# DUF1330 domain-containing protein: a seminar on a nanobody interface

Target, from a Burkholderiaceae bacterium: MPAYLVGTIRITDDSRWQQYVKRVGATFTAQGGKVLFRAVSAAQLNGQAHGDRIVVAEFADLQALKRWHDSAEYQELIALREAGADVVLTAYET
Starting nanobody, numbered straight along the chain: DVQLQESGGGLVQAGGSLRLSCAASGSISSMKYVGWWRQAPGKEREFVARILRGKSAYLADSVKGRFTISIDSAENTLALQMNRLKPEDTAVYYCFAYRSSEYWGQGTQVTVSS

The predicted pose of the binder on its target:
Amino acid sequence: MPAYLVGTIRITDDSRWQQYVKRVGATFTAQGGKVLFRAVSAAQLNGQAHGDRIVVAEFADLQALKRWHDSAEYQELIALREAGADVVLTAYET
Amino acid sequence: DVQLQESGGGLVQAGGSLRLSCAASGSISSMKYVGWWRQAPGKEREFVARILRGKSAYLADSVKGRFTISIDSAENTLALQMNRLKPEDTAVYYCFAYRSSEYWGQGTQVTVSS
């Protein structure tokens, strides 16, 4: 069953964030992940969102998603991610 | 400019324990990321464990339940407690930190004999 990575993002340093975004795509591809979409918040309909941007990526299963997250290629980018944004990442199963 | 120095490596029998320590010349609490990586001969560098400032520790699946990462603020050191060691844990272990640049230690050898 597919697994989904949902990230919510509040950019704090646009230059560092763009550097992260340019490099993260290859890490998804290396582990069979595919970005489905990115979006920007248009309206807050209820509650409080963590950030104003969202990314959703699909993996074949949860083990593939965890393998991506634990990979050296992705872990190398976490310092840059944290320099550029406040990010919450959550894995979902269907 | 931050300098990192690892200690505590050595030879240990399988099933044994070691505690690695990383001393930093600058404040560890000011780092956005501190962690441990390892590299076995002929293999790519592998993530082991990290702490992000203000957040809980994260460990690679291969070491969860066996390794613990911690910061000693009083001593300004990053530690890796390694229990139930396996021959597969044999590697050079590197301390890593990030604030505005990446800082790496020189590494300490851990050898686990069967």

Everything said here about binding, structures and outcomes alike, is computed and not measured.

## CDR2 facing I78 and E82

The first candidate makes two swaps in the binder's CDR2, L52Y and K55R. In the baseline, L52 packs against the target's I78 and E82, while K55 forms a salt bridge with E82. The result is a large predicted loss, and the baseline stays. The model finds no placement it trusts, so there are no new contacts to read. Tyrosine is bulkier and more polar than leucine, which may be too much for this spot.

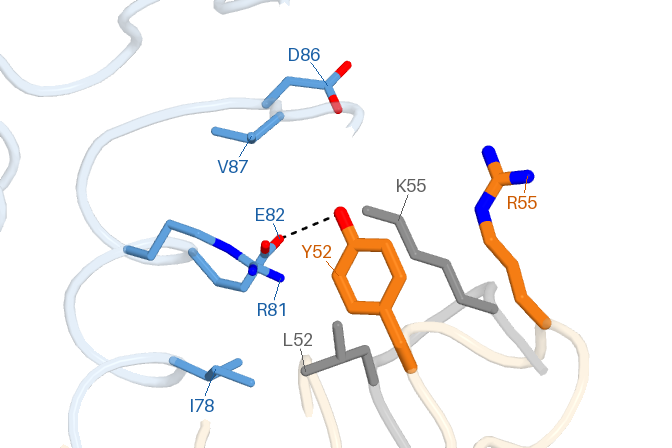
Close-up of L52Y and K55R, with old side chains in gray, new ones in orange, and the target's I78, R81, E82, D86 and V87 in blue. In every panel, a dashed line is a polar contact in that particular model; the text goes by what most predictions agree on, which may be fewer bonds.

Next, L52Y comes with R99D in CDR3. L52 has the contacts we just met; R99 has no steady contact with the target. Again we see a large predicted loss, without a reliable pose, and the baseline stands. The shared swap, L52Y, is a suspect, but this pair can't convict it.

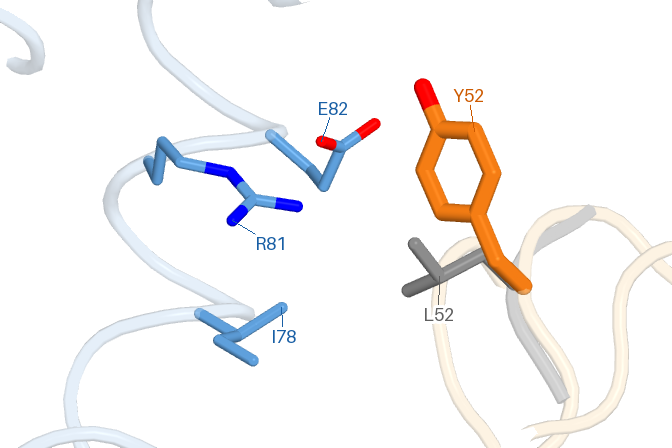
Close-up of L52Y, the variant laid onto the earlier design's pose, with the target's I78, R81 and E82.

Now leave L52 alone and pair K55R with A57D, also in CDR2. K55 holds its salt bridge to E82; A57 touches nothing on the target. This one is a predicted loss, a plain one, and the baseline is kept. The modelled pose is again uncertain. One possible reason is that a new acid in this loop is repelled by the target's acidic E82 and D86.

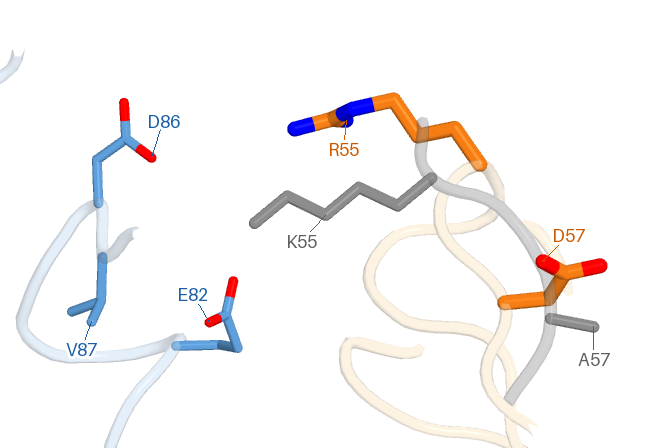
Close-up of K55R and A57D, with the target's E82, D86 and V87.

Keep K55R, and partner it with R53K instead. R53 makes no steady target contact. Here there is essentially no predicted change, so the baseline is not replaced. K53 still touches nothing, while R55 now forms its salt bridge with D86 rather than E82. One acid replaces another as the partner, which may be why the balance hardly moves.

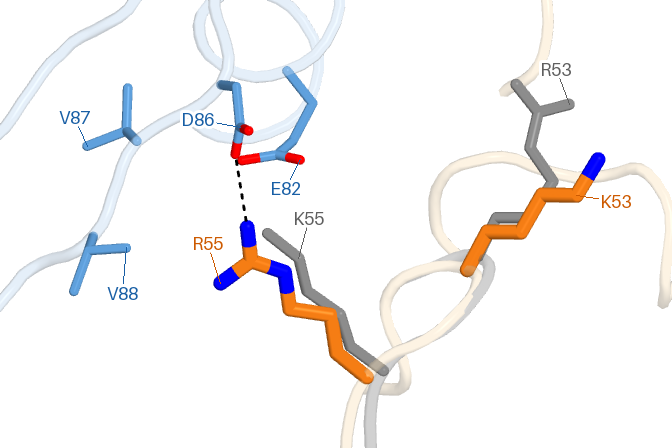
Close-up of R53K and K55R, with the target's E82, D86, V87 and V88.

The next candidate is L52Y by itself, replacing the leucine that packs on I78 and E82. A large predicted loss follows, and the baseline remains. With no partner to blame, the swap itself is unfavorable in this background. The pose is unresolved, but the larger, more polar ring plausibly fits poorly where leucine sat.

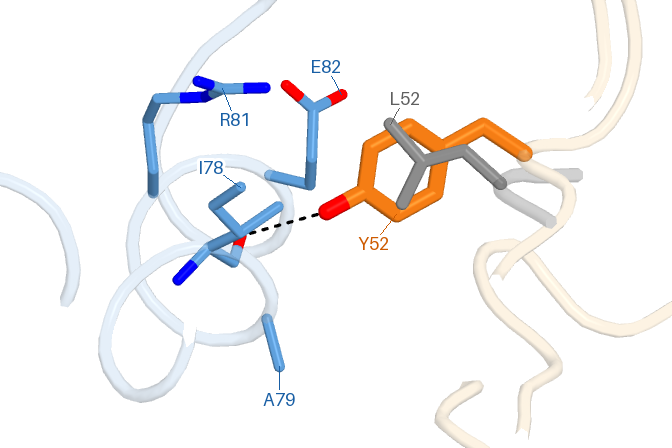
Close-up of L52Y, with the target's I78, A79, R81 and E82.

## CDR1 over I78 and A79

We move to CDR1 with Y33F, accompanied by R53K in CDR2. Y33 packs on the target's I78 and A79; R53 still has no steady contact. This pair brings a predicted gain and becomes the new baseline. F33 keeps the same two neighbors, and K53 still reaches nothing. Perhaps the ring suits this apolar patch better without its hydroxyl, though the pair doesn't isolate that. Elsewhere, W37 gains an H-bond to the backbone of A72, Y98 packs on L80, and E102 pairs with R23. In exchange, K55 loses its salt bridge with E82 and D61 its backbone H-bond to D70.

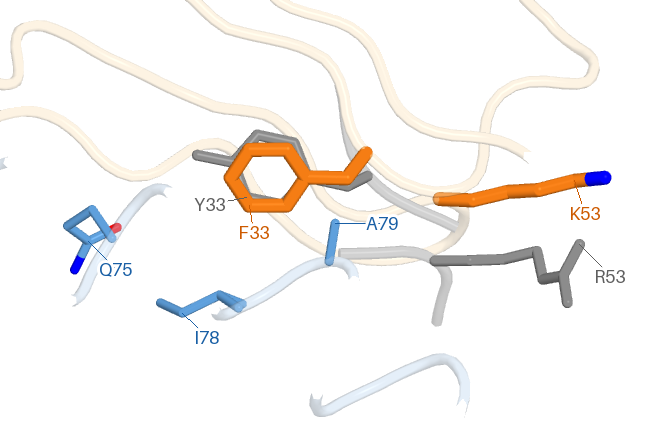
Close-up of Y33F and R53K, with the target's Q75, I78 and A79.

On that baseline, try V34A in CDR1 with K55R in CDR2. V34 has no steady target contact, and K55 now only grazes E82. The outcome is a large predicted loss; the baseline holds. Nothing in those contacts explains so big a drop, and the new pose is too uncertain to help.

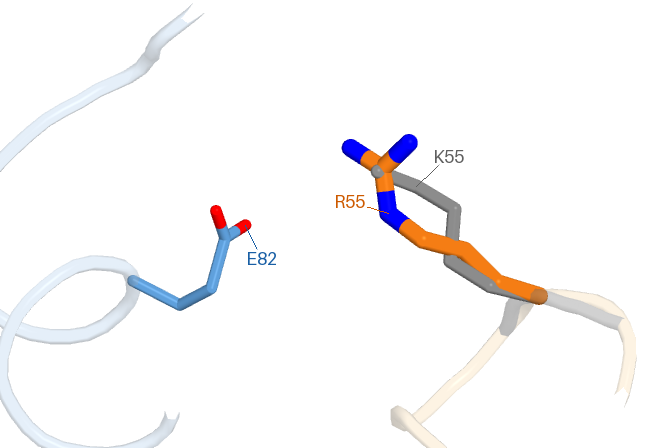
Close-up of K55R, the variant laid onto the earlier design's pose, with the target's E82.

## CDR2 again, at positions 52 and 56

L52Y returns alone, now beside F33 and K53. L52 still packs on I78 and E82. The prediction is once more a large loss, so the baseline is unchanged. No dependable contacts emerge for Y52. The new neighbors evidently don't make room for it, if room is the problem.

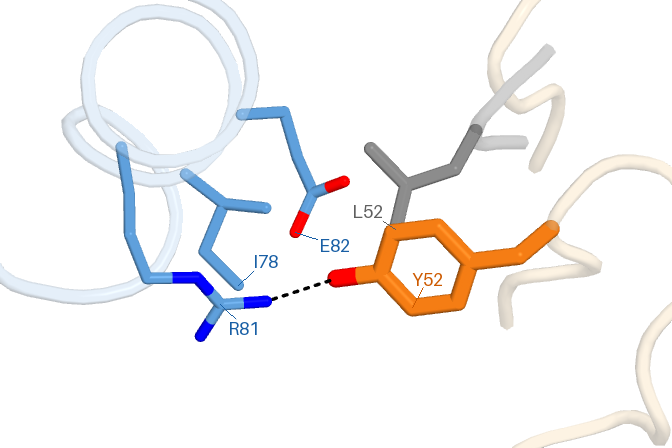
Close-up of L52Y, with the target's I78, R81 and E82.

Same swap, one addition: L52Y with S56G. S56, further along CDR2, has no steady target contact. Take a moment to guess. This is a predicted gain, and the pair becomes the baseline. Y52 packs on I78 and adds an H-bond to R81; G56 touches nothing. Since L52Y alone fails on this very background, S56G appears to make the difference, possibly because small, flexible glycine lets the loop accommodate the ring. Around it, F33 now also packs on E82 and K55 forms a salt bridge with D86, while the earlier W37 H-bond to A72, the Y98 contact with L80 and the E102 salt bridge with R23 disappear.

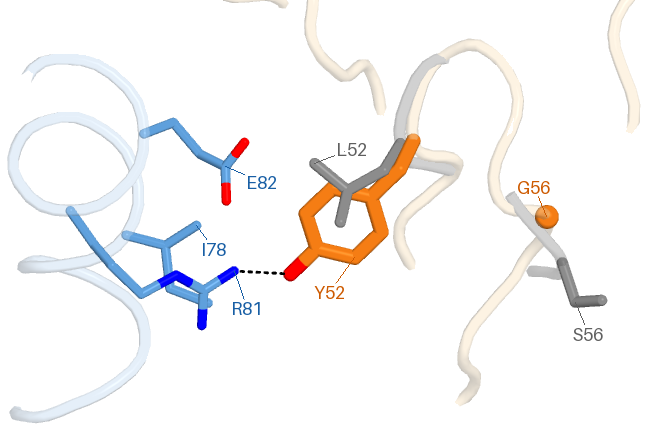
Close-up of L52Y and S56G, the old binder laid onto the new pose, with the target's I78, R81 and E82.

## The tyrosines at 58 and 98

The next candidate changes both tyrosines: Y58G in CDR2 and Y98K in CDR3. Y58 packs on the target's H69 and D70 and H-bonds to D70; Y98 packs on A79. We get a large predicted loss, and the baseline stays put. The pose can't be trusted, but glycine has no side chain with which to replace those Y58 contacts. How much Y98K contributes is unknown.

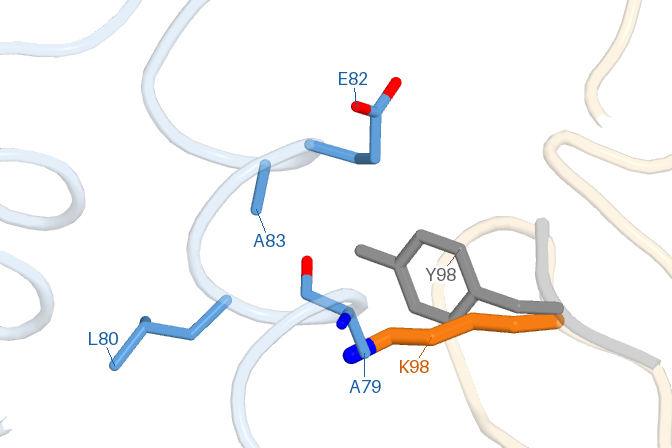
Close-up of Y98K, the variant laid onto the earlier design's pose, with the target's A79, L80, E82 and A83.

Then Y98V, together with K32Y in CDR1. Y98 still packs on A79, and K32 makes only a marginal contact with E82. Another large predicted loss, and no change of baseline. Without a settled pose, the likely reason is that valine offers less surface than tyrosine; losing lysine's positive charge near E82 could also matter.

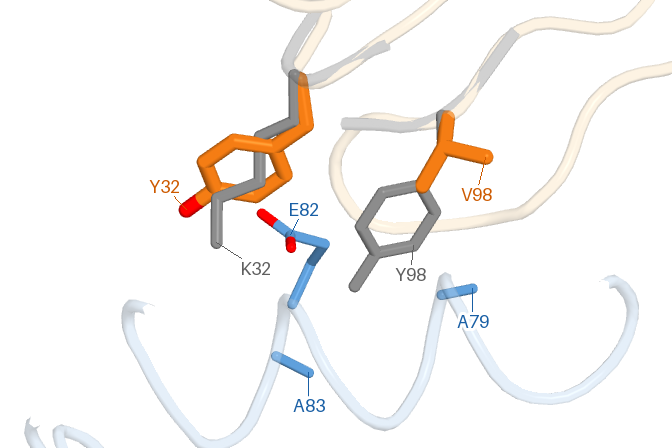
Close-up of K32Y and Y98V, the variant laid onto the earlier design's pose, with the target's A79, E82 and A83.

R50H and Y58M come together in CDR2. R50 H-bonds to Q75 and packs on I78, while Y58 covers H69 and D70 and H-bonds to D70. The swaps cost a great deal: a large predicted loss, leaving the baseline in place. Methionine can't replace tyrosine's hydroxyl, which may cost the polar contact with D70, but the two swaps remain entangled.

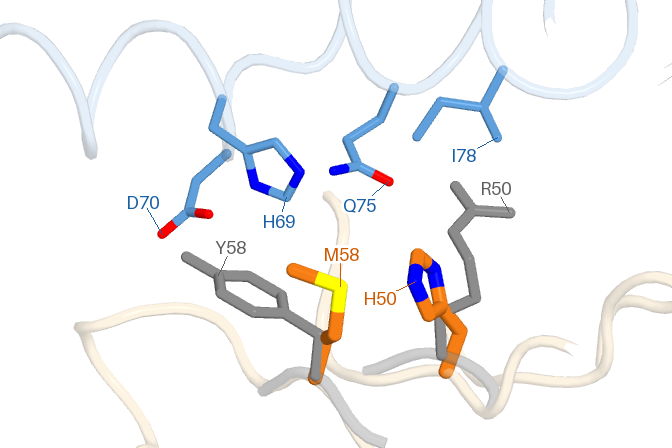
Close-up of R50H and Y58M, the variant laid onto the earlier design's pose, with the target's H69, D70, Q75 and I78.

## CDR1 and CDR3 around A79

Consider F33Y, which restores the original CDR1 residue. F33 packs on I78, A79 and E82. The reversal gives a large predicted loss, and the baseline keeps its phenylalanine. This time the swap stands alone, so phenylalanine is clearly favored in this background. A likely reason is that the added hydroxyl is unwelcome against I78 and A79, though the pose is unclear.

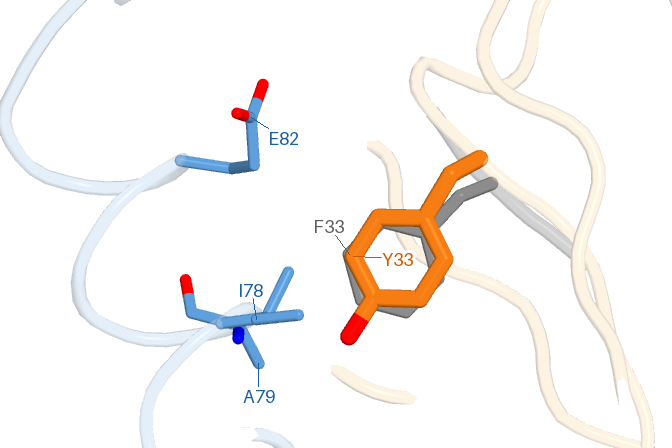
Close-up of F33Y, with the target's I78, A79 and E82.

The same position takes F33N, joined by E102F in CDR3. F33 has those three neighbors, and E102 packs on A79. It is a large predicted loss, and the baseline survives. Asparagine is small and polar, a poor substitute for an aromatic ring on an apolar patch; E102F may add to the damage. No reliable pose separates them.

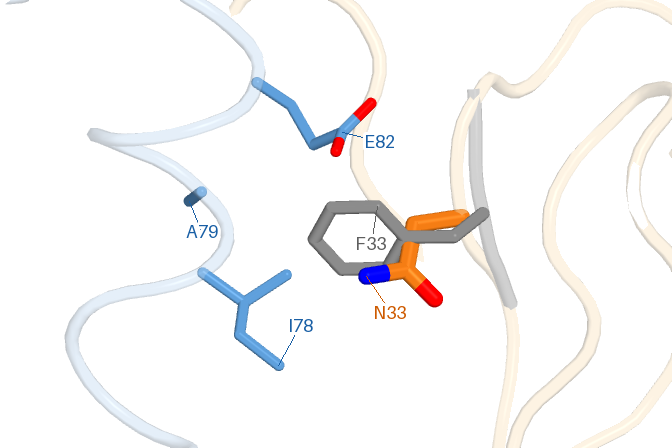
Close-up of F33N, the variant laid onto the earlier design's pose, with the target's I78, A79 and E82.

Y58F now joins E102Y. Y58 contacts H69 and D70, including the H-bond to D70; E102 packs on A79. Once again, a large predicted loss, and the baseline is retained. Phenylalanine keeps the ring but not the hydroxyl, so a lost H-bond is a reasonable suspicion, not a proven cause.

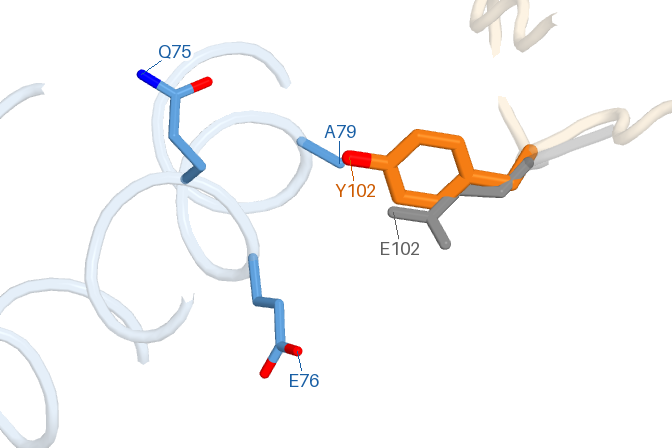
Close-up of E102Y, with the target's Q75, E76 and A79.

## Charge and reach in CDR2 and CDR3

R50S is a single swap. R50 H-bonds to Q75 and packs on I78. Its removal brings a large predicted loss, so the baseline is untouched. Although the new pose is unresolved, serine is probably too short to replace both contacts.

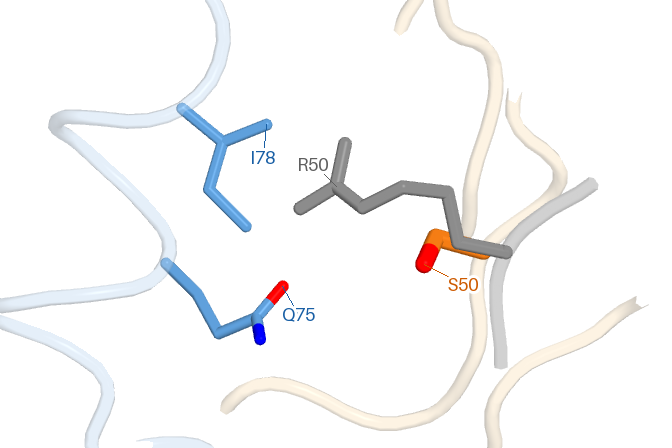
Close-up of R50S, with the target's Q75 and I78.

K55T and Y98F follow as a pair. K55 forms a salt bridge with D86, and Y98 packs on A79. This is a large predicted loss, and the baseline goes on as before. Uncharged threonine can't make that salt bridge, a plausible part of the trouble, but the share due to Y98F is unknown.

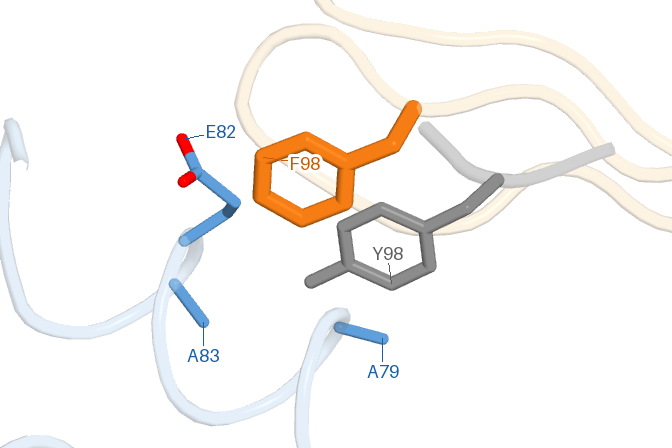
Close-up of K55T's partner swap, Y98F, with the target's A79, E82 and A83.

K55R comes back, this time alone. K55 has its salt bridge with D86. Now we see a predicted gain, and R55 enters the baseline. It forms a salt bridge with E82 instead, despite sitting close to the like-charged R81. Arginine keeps the positive charge this acidic edge seems to favor; why it beats lysine here, the contacts don't settle.

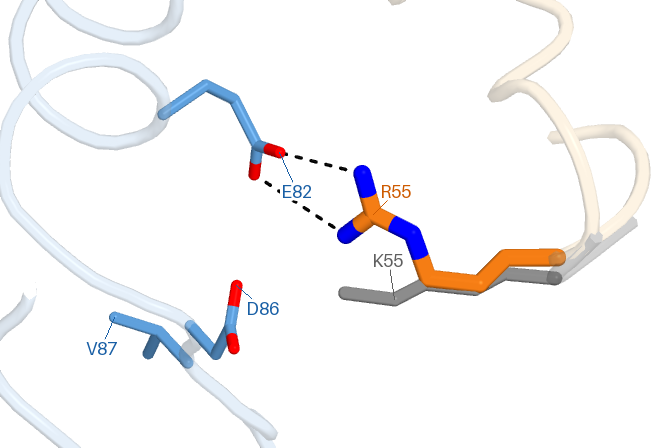
Close-up of K55R, with the target's E82, D86 and V87.

R99D is tested by itself in CDR3. R99 has no steady target contact. The outcome is a predicted loss, and the baseline is kept. D99 makes no steady contact either, so the interface doesn't explain the result.

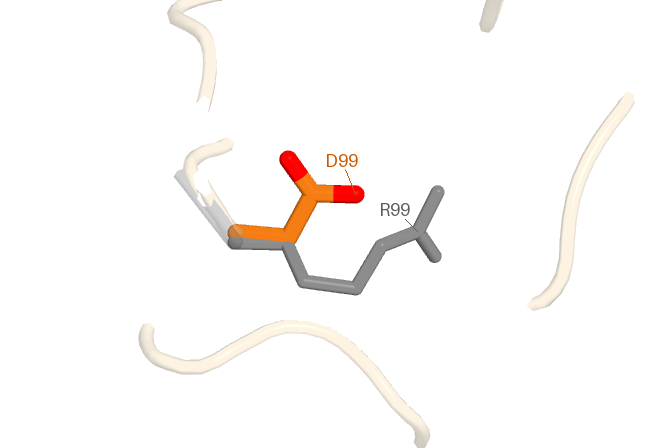
Close-up of R99D, with no target residue close enough to be drawn.

## The whole interface

The overall best is therefore the baseline carrying Y33F, L52Y, R53K, K55R and S56G, a large predicted gain over the start, with a moderately confident modelled interface: DVQLQESGGGLVQAGGSLRLSCAASGSISSMKFVGWWRQAPGKEREFVARIYKGRGAYLADSVKGRFTISIDSAENTLALQMNRLKPEDTAVYYCFAYRSSEYWGQGTQVTVSS

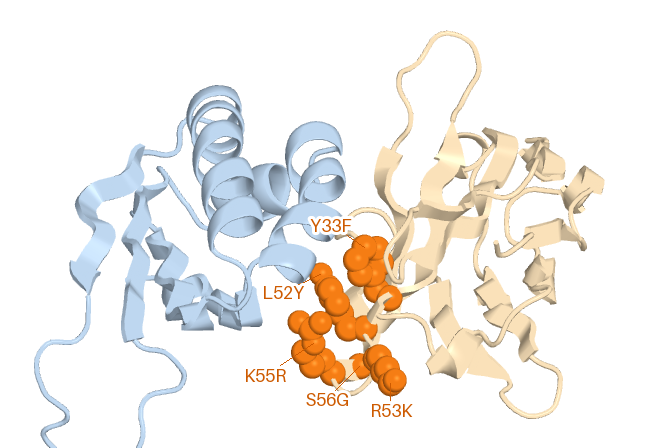
The whole final complex, target in pale blue and binder in pale orange, with the side chains that differ from the start as orange spheres.

What does this target want from a binder? The predictions favor an aromatic, hydroxyl-free F33 over I78 and A79. They favor Y52 only alongside G56; without that glycine, it loses repeatedly. R50 should stay, since serine alone is costly. A positive charge at 55 suits the acidic E82 and D86, with arginine preferred in the final background.

Keep Y58 for H69 and D70, and Y98 for A79: every replacement tried at either loses, though always in company. E102 deserves the same caution. In the framework, W37, R45 and F47 line A72, Q75 and E76 in the model, but no swap tests them.

Avoid a polar side chain at 33, a short one at 50 and, more tentatively, new acids at 57 and 99. And check swaps in context: a residue that fails alone may do well once its neighbor changes.